# Side-chain changes in a minibinder against uroporphyrinogen-III C-methyltransferase

The starting design is a 94-residue minibinder, modelled with its second helix, its second strand and nearby loops lying against a largely helical face of uroporphyrinogen-III C-methyltransferase.

Target sequence: MRETTNIHPRTSRTDVPAPGGHVALIGGGPAQADLITHRGHELLLAADVVVADRLGPRALLEELAEGVEVIDVGKAPGCHTATQDEINDLLVDRALRGLRVARLKGGDPYVLGRGSEEREHCRRFGIPVEVVPGITSAVGVPAEAGIPLTHRGLSRGFTVITGHDDLDVVPRSEQHTLVILMGVSTLRRTATHLMVNGHDASTPVAIIESGGTPEQRVTLSRLHAVADVAARRKVANPAVIVVGAVVTLADDWPLELDTDAPLSGRRTAATVTSP

Starting binder sequence: GSSYEFGDVKLIVEQDDEGEIPIFEIPGFNGEIEDLKKAKEQVKEAIKIVDEQIEKAKNSGENSEEEIEDLEIIKERLEEVLEVIEEILAKKEQ

Folding the sequences together gives this model.
């Protein structure tokens, strides 16, 4: 007598029932549904269970078969309904039932997404895990504003942090780009810390709110002003912050702010007037 | 634009299409310990001068509420700068 698992096959699937499940950690990319990878999309559509941080682009969820369980483990900003431990246990629970689990993560699973923690948790239970890369918001959101992270002569590399990370790891170089995720609430302290630690106060800064959506708004400023400008404009999450000379390449960069000399070479700002 | 001095610290108020942008110029921000120690003392002195101006405005007998509010904002910003300088110095001296 062979062992059988009571797995209910779906009529639209060609897979034979398997005794064990697996997890696909899928990078969903930025907000645009068509920026998911082909492999990510195929695995998403083949899933029995979809576990999503946010309900992602609506078009992707509408493509799922009627029998697919969709679990939302994230909420609007400021309302988180599942802990990371609960997410990890959910993935294991569904995979141990023999289900094909798609863990749909915004951006890329390995860039500030905790995907390696989710993978290691599943692997401790003997669950196979496939990781599918996606376009991280650290790259994809600036691209929506015409801002490259690297550019010959302006930036040879970049650092990605959250707004709560230690700033000591950020290179003090005019040819380096800093990308900050989840940095709106800490923006003033971050800008102050960079300037006190020797970053040029005139360094261009971009804030891209709601990148890749119709609500996208780009704020362009400089390090010494950005916190005040952001407060005045009531900048809100979700937002990506880019610090560096590459910001001058932005589609909307105001030409009247271009100068021939860096402010670090002038101890007095060019616009200084006496009372 | 306007400029104001609090000891060696200069506040420059720039105008753009959306309003005023305060800019603090503090000599010696370069991440080096000795220059940061000097900047720390300059910021402390600037805070003391702002405090004296707040007290003067409170005692003037004129309607100075807007001036006091502006000076309180300036003080808060300088205190934030001071905290950051102190944090960086504490790390560099370890």
């Amino acid at each position: 007598m062979r062992e059988t698992t009571n797995i209910h096959p779906r009529t639209s699937r060609t897979d034979v029932p398997a005794p064990g499940g697996h997890v696909a950690l899928i990078g969903g990319g930025p907000a645009q549904a068509d920026l998911i990878t082909h492999r990510g999309h195929e695995l998403l559509l083949a899933a029995d269970v979809v576990v999503a941080d946010r309900l992602g682009p609506r078009a992707l969820l509408e493509e799922l078969a009627e029998g697919v369980e969709v679990i939302d483990v994230g909420k609007a900003p400021g309302c988180h309904t599942a802990t990371q431990d609960e997410i990890n246990d959910l993935l294991v629970d569904r995979a141990l039932r023999g289900l094909r689990v798609a863990r749909l993560k915004g951006g890329d699973p390995y860039v500030l997404g905790r995907g390696s923690e989710e993978r290691e948790h599943c692997r401790r239970f003997g669950i196979p895990v496939e990781v599918v890369p996606g376009i991280t918001s650290a790259v994809g959101v600036p691209a929506e504003a015409g801002i490259p992270l690297t550019h010959r002569g302006l930036s040879r590399g970049f650092t990605v942090i959250t707004g709560h990370d230690d700033l000591d790891v950020v290179p003090r170089s005019e040819q380096h780009t800093l990308v900050i995720l989840m940095g709106v609430s800490t923006l003033r302290r971050t800008a102050t810390h960079l300037m006190v630690n020797g970053h040029d106060a005139s360094t261009p800064v971009a804030i891209i709110e709601s990148g890749g959506t119709p609500e996208q708004r780009v704020t362009l400023s400089r390090l010494h002003a950005v916190a005040d400008v952001a407060a005045r404009r009531k900048v809100a999450n979700p937002a990506v912050i880019v610090v560096g000379a590459v910001v001058t390449l932005a589609d909307d960069w105001p030409l009247e702010l271009d100068t021939d000399a860096p402010l670090s070479g002038r101890r007095t700002a060019a616009t200084v007037t006496s009372p | 634009g306007s400029s104001y001095e609090f000891g060696d610290v200069k506040l420059i108020v720039e105008q753009d299409d959306e309003g005023e942008i305060p800019i603090f110029e503090i000599p010696g921000f370069n991440g080096e310990i000795e220059d940061l120690k000097k900047a720390k003392e300059q910021v402390k002195e600037a805070i003391k001068i702002v405090d004296e101006q707040i007290e003067k405005a409170k005692n003037s007998g004129e309607n100075s509420e807007e001036e006091i509010e502006d000076l309180e904002i300036i003080k808060e910003r300088l205190e934030e700068v001071l905290e950051v300088i102190e944090e960086i110095l504490a790390k560099k001296e370890q």

All structures and outcomes here come from computational prediction, and none is measured.

On the binder's second helix, Val84, Ile85 and Ile88 gather around target Val196, joined by Phe29 from a binder loop. Salt bridges surround this patch: binder Glu83 and Glu87 pair with target Arg189, binder Lys91 with target Asp166 and Asp168, and binder Arg77 with target Asp228. The second strand runs past target His224, Ala225 and Asp228, while binder Asp16 and Glu18 engage target Arg232. Each round alters the working design, meaning the best design so far.

## Round 1: P27H + E87F

Binder Pro27, in a loop, has no lasting target contact, while helical Glu87 pairs with target Arg189. When P27H + E87F is introduced, the predicted complex is far weaker, and the changes are dropped. The variant cannot be placed reliably on the target. Losing a charge pair or the loop rigidity of proline could each be responsible.

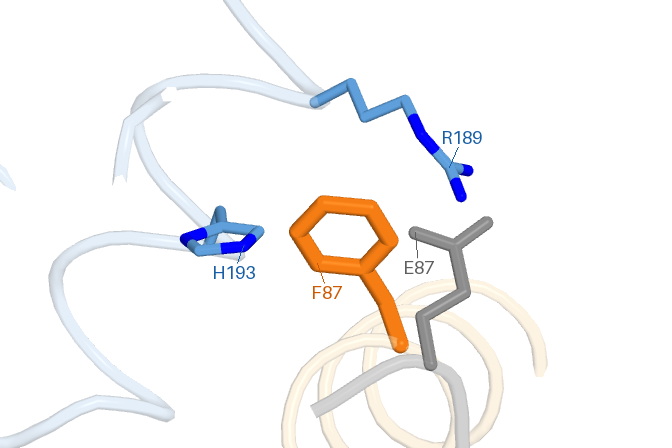
E87F, overlaid on the earlier placement, with the old side chain in gray, the new one in orange, and target Arg189 and His193 in blue. These views use one predicted model apiece and draw its polar contacts as dashes; some don't hold up in repeat predictions, and the text doesn't count them.

## Round 2: S3H

Ser3 lies in the binder's N-terminal loop and makes no consistent contact. With S3H, the binder is expected to bind about as strongly, and serine stays. Histidine finds no regular partner either, which probably explains why its larger ring adds nothing.

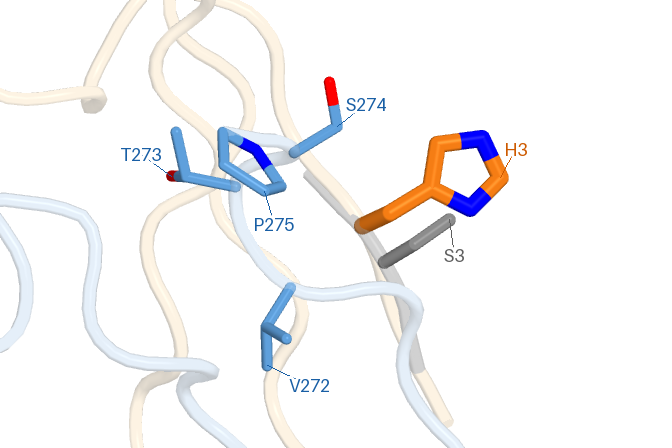
S3H, shown with target Val272, Thr273, Ser274 and Pro275.

## Round 3: S3K + G28A

Neither Ser3 nor Gly28, both in binder loops, holds on to the target. S3K + G28A seems to hurt predicted binding and is discarded. The binder moves, although neither new residue engages the target, so direct contacts do not explain the loss. Alanine may restrict a loop shape open to glycine, but the added lysine could also matter.

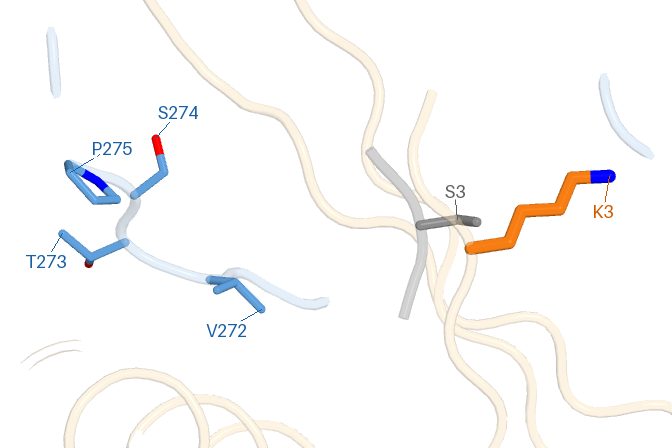
S3K, shown with target residues Val272 to Pro275.

## Round 4: R77F

Arg77, on the binder's second helix, forms a salt bridge with target Asp228 and rests against target Arg188 despite their like charges. Modelled binding under R77F is severely impaired, and arginine is retained. No dependable arrangement of the complex emerges. Any relief from charge repulsion is apparently outweighed by losing a long, polar side chain.

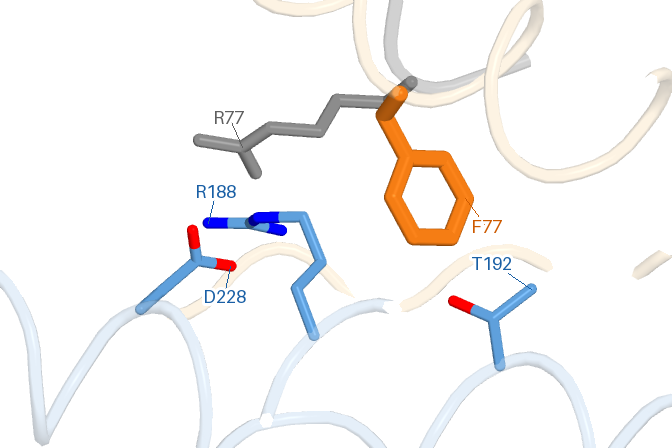
R77F, shown with target Arg188, Thr192 and Asp228.

## Round 5: G31N + E87W

Binder Gly31 grazes target Val196, Asn197 and Gly198 from a loop, and binder Glu87 pairs with target Arg189. The computed verdict on G31N + E87W is much worse binding, so the starting design stands. The binder's position becomes uncertain. Both aromatic replacements of Glu87 accompany large losses, suggesting that its acid matters, though neither is tested alone.

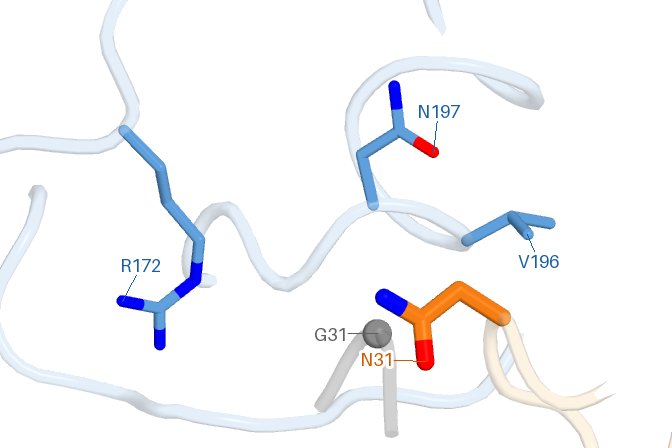
G31N, shown with target Arg172, Val196 and Asn197.

## Round 6: E25Y

Glu25, on the binder's second strand, lies against target Thr268. E25Y merits attention because it improves predicted binding, and it enters the working design. The binder repositions, with the tyrosine only brushing target Arg266. So light a contact hardly accounts for the gain, which may come from the new seating or from tyrosine's preference for strands.

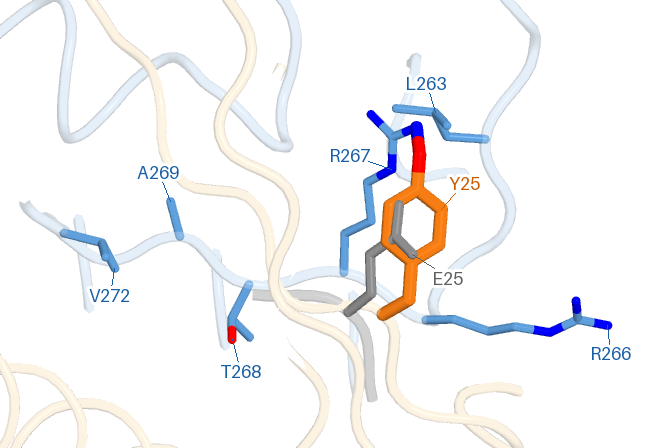
E25Y, shown with target Leu263, Arg266 to Ala269, and Val272.

## Round 7: K92G

Lys92, near the end of the binder's second helix, makes marginal contact with target Asn197. Once K92G is introduced, the modelled complex is far weaker, and the change is rejected. Glycine keeps no contact, and binder Ile88 also loses its packing against target Asn197. Since glycine favors helices poorly, fraying of the helix end is a plausible cause.

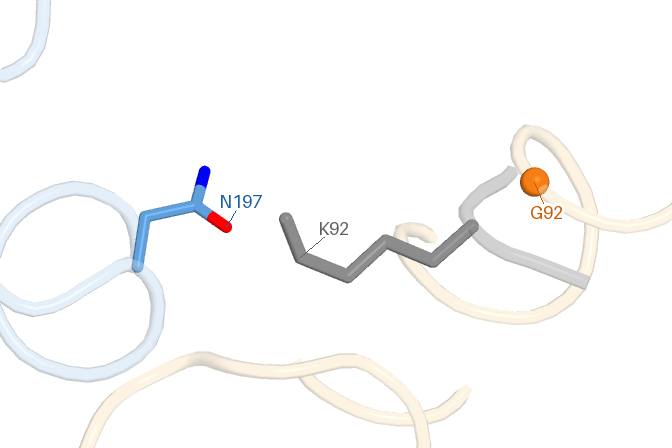
K92G, shown with target Asn197.

## Round 8: I23T

Ile23, on the binder's second strand, leans on target His224. If edited by I23T, the binder is predicted to bind about as strongly, and the working design keeps isoleucine. Threonine hydrogen-bonds to that histidine, and a backbone hydrogen bond to target Arg232 passes from binder Glu18 to Glu20. These look like even trades, with threonine preserving the branched shape that suits a strand.

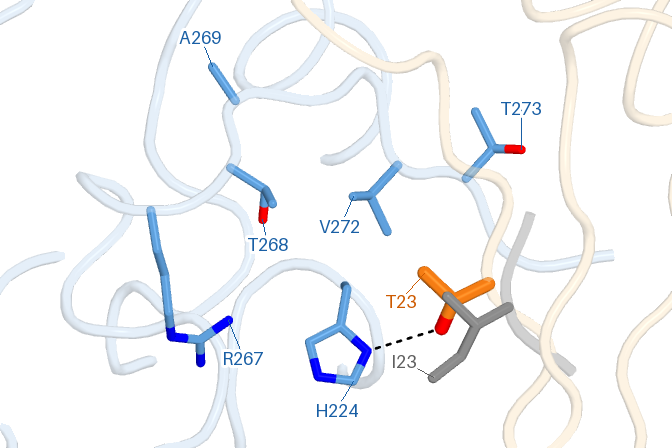
I23T, shown with target His224, Arg267 to Ala269, Val272 and Thr273.

## Round 9: I26G

Ile26 sits in the loop after the binder's second strand, without a persistent target partner. I26G appears to weaken computed binding and is set aside. Glycine makes no contact either, but the binder shifts. Its Glu18 trades a backbone hydrogen bond for packing and a salt bridge with target Arg232, its Gly31 gains a backbone bond with target Val196, and its Arg77 stops resting on target Arg188. A more flexible loop may position the binder less well despite the added contacts.

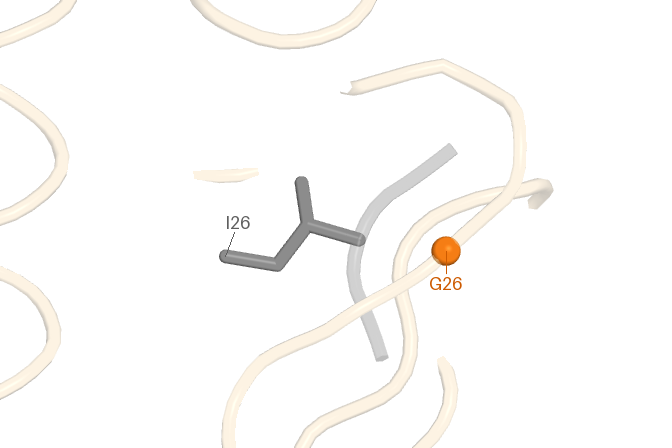
I26G, with the old binder overlaid on the new placement and no target residue close enough to draw.

## Round 10: I23G + I85M

Binder Ile23 contacts target His224, and binder Ile85 contacts target Val196. Predicted binding under I23G + I85M is impaired, and neither change is kept. Methionine still meets the valine, but glycine scarcely reaches the histidine. As the binder moves, its Glu14 meets target His224, while its Glu18, Ile21 and Ile88 lose contacts with target Arg232, Ala225 and Asn197, respectively. A loosened strand is a reasonable explanation, although methionine may contribute.

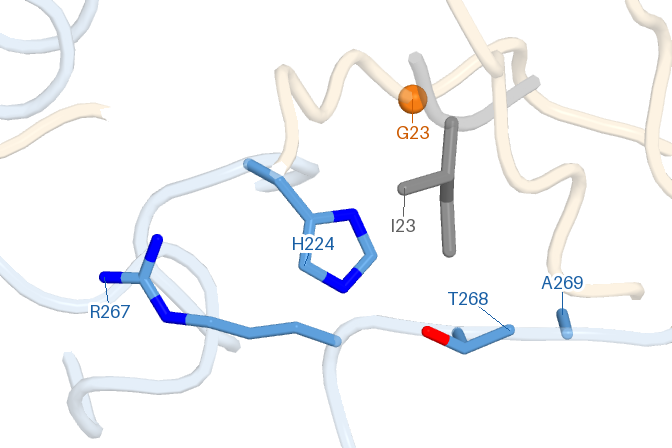
I23G, shown with target His224, Arg267, Thr268 and Ala269.

## Round 11: E80L

Glu80, on the binder's second helix, sits against target Arg188. The computed verdict on E80L is improved binding, and it joins E25Y in the working design. The binder resettles, and leucine touches target Arg188, Arg189 and Thr192. Arginines have hydrocarbon stems and threonine has a methyl group, so leucine probably extends the nonpolar patch even in these positively charged surroundings.

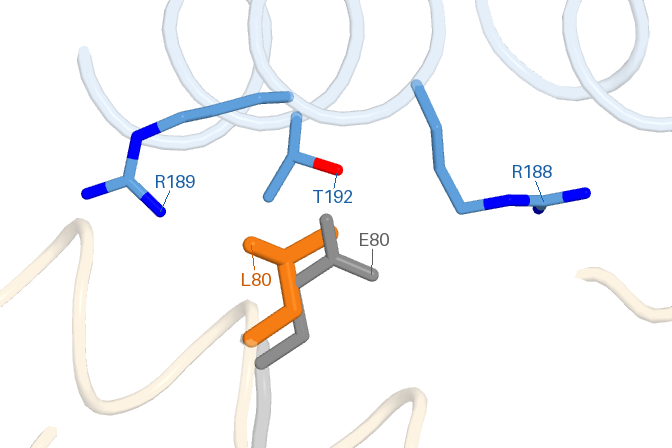
E80L, shown with target Arg188, Arg189 and Thr192.

## Round 12: Q15F

Gln15, on the binder's first strand, has no regular contact with the target. Q15F merits attention because it impairs predicted binding, and it is not adopted. The new residue lies against target Arg267 and forms a backbone hydrogen bond to it, but binder Ile88 loses target Asn197. The local gain may come at the expense of fit elsewhere.

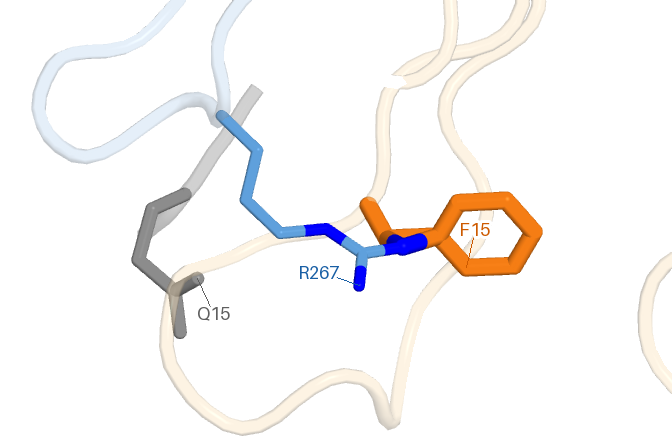
Q15F and target Arg267, with the old binder overlaid on the new placement.

## Round 13: D16E + E18D

In the working design, binder loop residues Asp16 and Glu18 form salt bridges with target Arg232 and Arg233, respectively. When D16E + E18D is introduced, the predicted complex is weaker, and the pair is dropped. Both bridges fade to glancing contacts, the binder shifts, and its Asn30 loses a backbone hydrogen bond to target Arg172. Charge is unchanged, so side-chain reach probably matters at one or both positions.

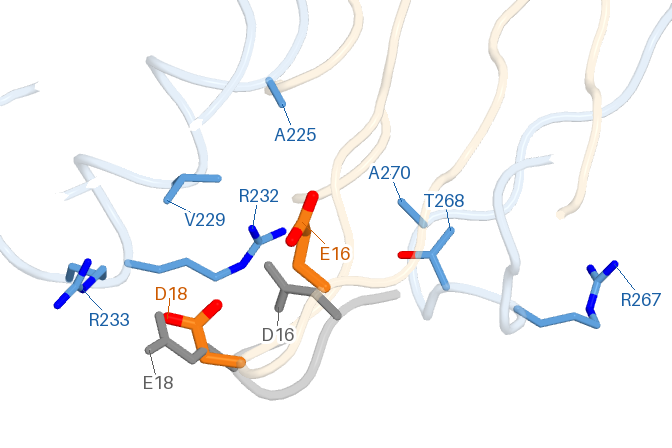
D16E + E18D, shown with target residues including Ala225, Val229, Arg232 and Arg233.

## Round 14: I21F + I26M

Ile21, on the binder's second strand, touches target Ala225 and Val229, while binder Ile26 still lacks a partner. With I21F + I26M, the binder is predicted to bind far more strongly, and both changes enter the working design.

Phenylalanine lies against target Val229 and Arg232, and methionine reaches target Met195. Binder Phe6 gains a backbone hydrogen bond to target Ser274, and binder Asp8 meets target Thr271 and Thr273, although binder Ile23 leaves target His224. An aromatic face suits an arginine neighbor, and flexible methionine can reach nonpolar surface that isoleucine misses. Either may drive the gain, as their effects are not separated.

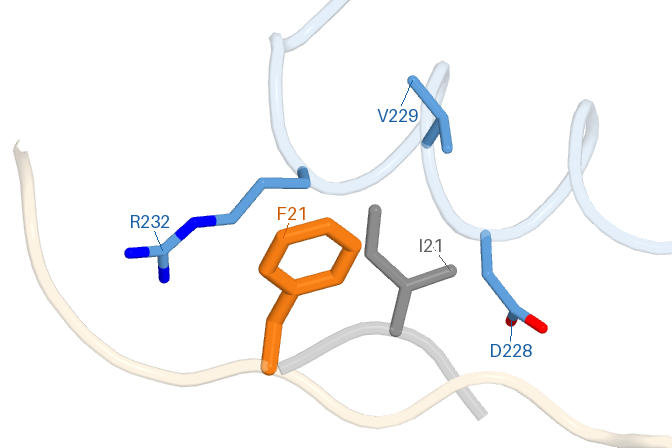
I21F and target Asp228, Val229 and Arg232, with the old binder overlaid on the new placement.

## Round 15: E20N + I88V

Binder Glu20, on the second strand, pairs with target Arg267, and binder Ile88 spans target His193, Val196 and Asn197. E20N + I88V seems to hurt modelled binding greatly and is rejected. Asparagine holds no contact, and the shorter valine misses target His193. The binder moves, and its Phe6 and Asp8 lose their recent contacts. The lost charge pair, the thinner packing or both could be the cause.

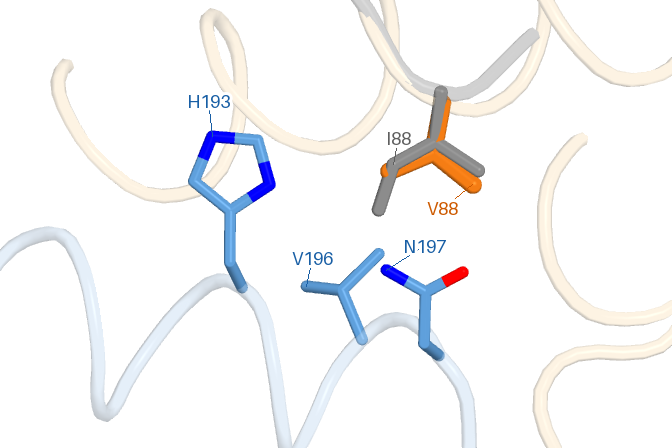
I88V, shown with target His193, Val196 and Asn197.

## Round 16: E18D + R77A

Binder Glu18 now has a backbone hydrogen bond to target Arg232, and binder Arg77 lies against target Arg188. Predicted binding under E18D + R77A is severely impaired, and the working design is unchanged. The variant has no reliable placement. Both positions figure in earlier losses, so neither can be singled out. Binder Arg77 no longer pairs with target Asp228 in the working design, so any value it has here probably lies in packing or in supporting the fold.

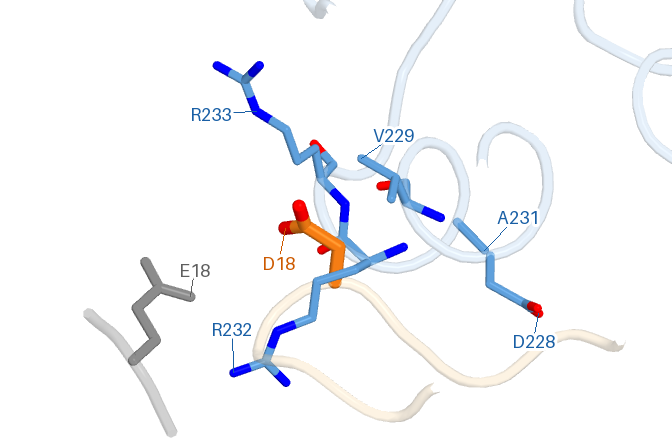
E18D, overlaid on the earlier placement, with target Asp228, Val229 and Ala231 to Arg233.

## The resulting design and the target's preferences

The best design overall carries I21F + E25Y + I26M + E80L. It is predicted to bind far better than the starting design, and its interface is modelled with confidence.

Final binder sequence: GSSYEFGDVKLIVEQDDEGEFPIFYMPGFNGEIEDLKKAKEQVKEAIKIVDEQIEKAKNSGENSEEEIEDLEIIKERLELVLEVIEEILAKKEQ

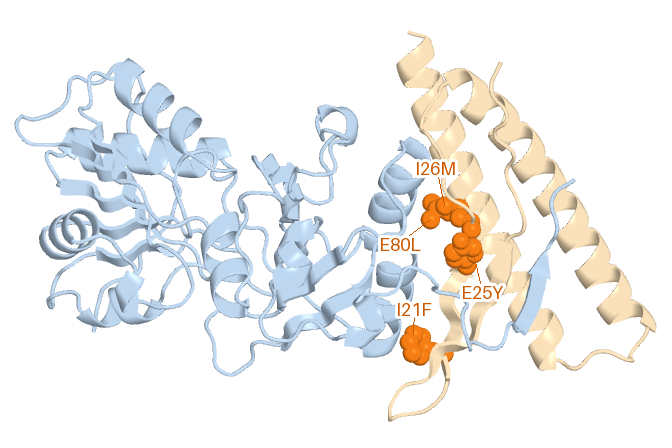
The final complex, with the target in pale blue, the binder in pale orange and the side chains that differ from the start as orange spheres.

The predictions favor a nonpolar surface against the target helix spanning Arg188 to Asn197. Binder Leu80, Val84, Ile85 and Ile88 supply it, with Met26 and Phe29 adding cover around target Met195. The favored second strand carries aromatics: Phe21 against target Val229 and Arg232, and Tyr25, which ends up against target Pro262 and Leu263. On the first strand, binder Val9, Leu11 and Val13 pair backbone to backbone with the target between Arg267 and Val272, though no round changes them.

Around this packing, the predictions favor complementary charges of suitable reach. Binder Glu14, Asp16 and Glu20 face target Arg266, Arg232 and Arg267, respectively, binder Glu83 and Glu87 face target Arg189, and binder Lys91 faces target Asp166 and Asp168. Arginine remains the preferred residue at binder position 77, while position 23 tolerates threonine.

The binder changes to avoid most clearly are glycine at 26 or 92 and phenylalanine at 15 or 77, each of which lowers predicted binding alone. With less certainty, because they come in pairs, the predictions also disfavor aromatics at 87, glycine at 23, a shorter side chain at 88, loss of the acid at 20 and altered acid lengths at 16 and 18.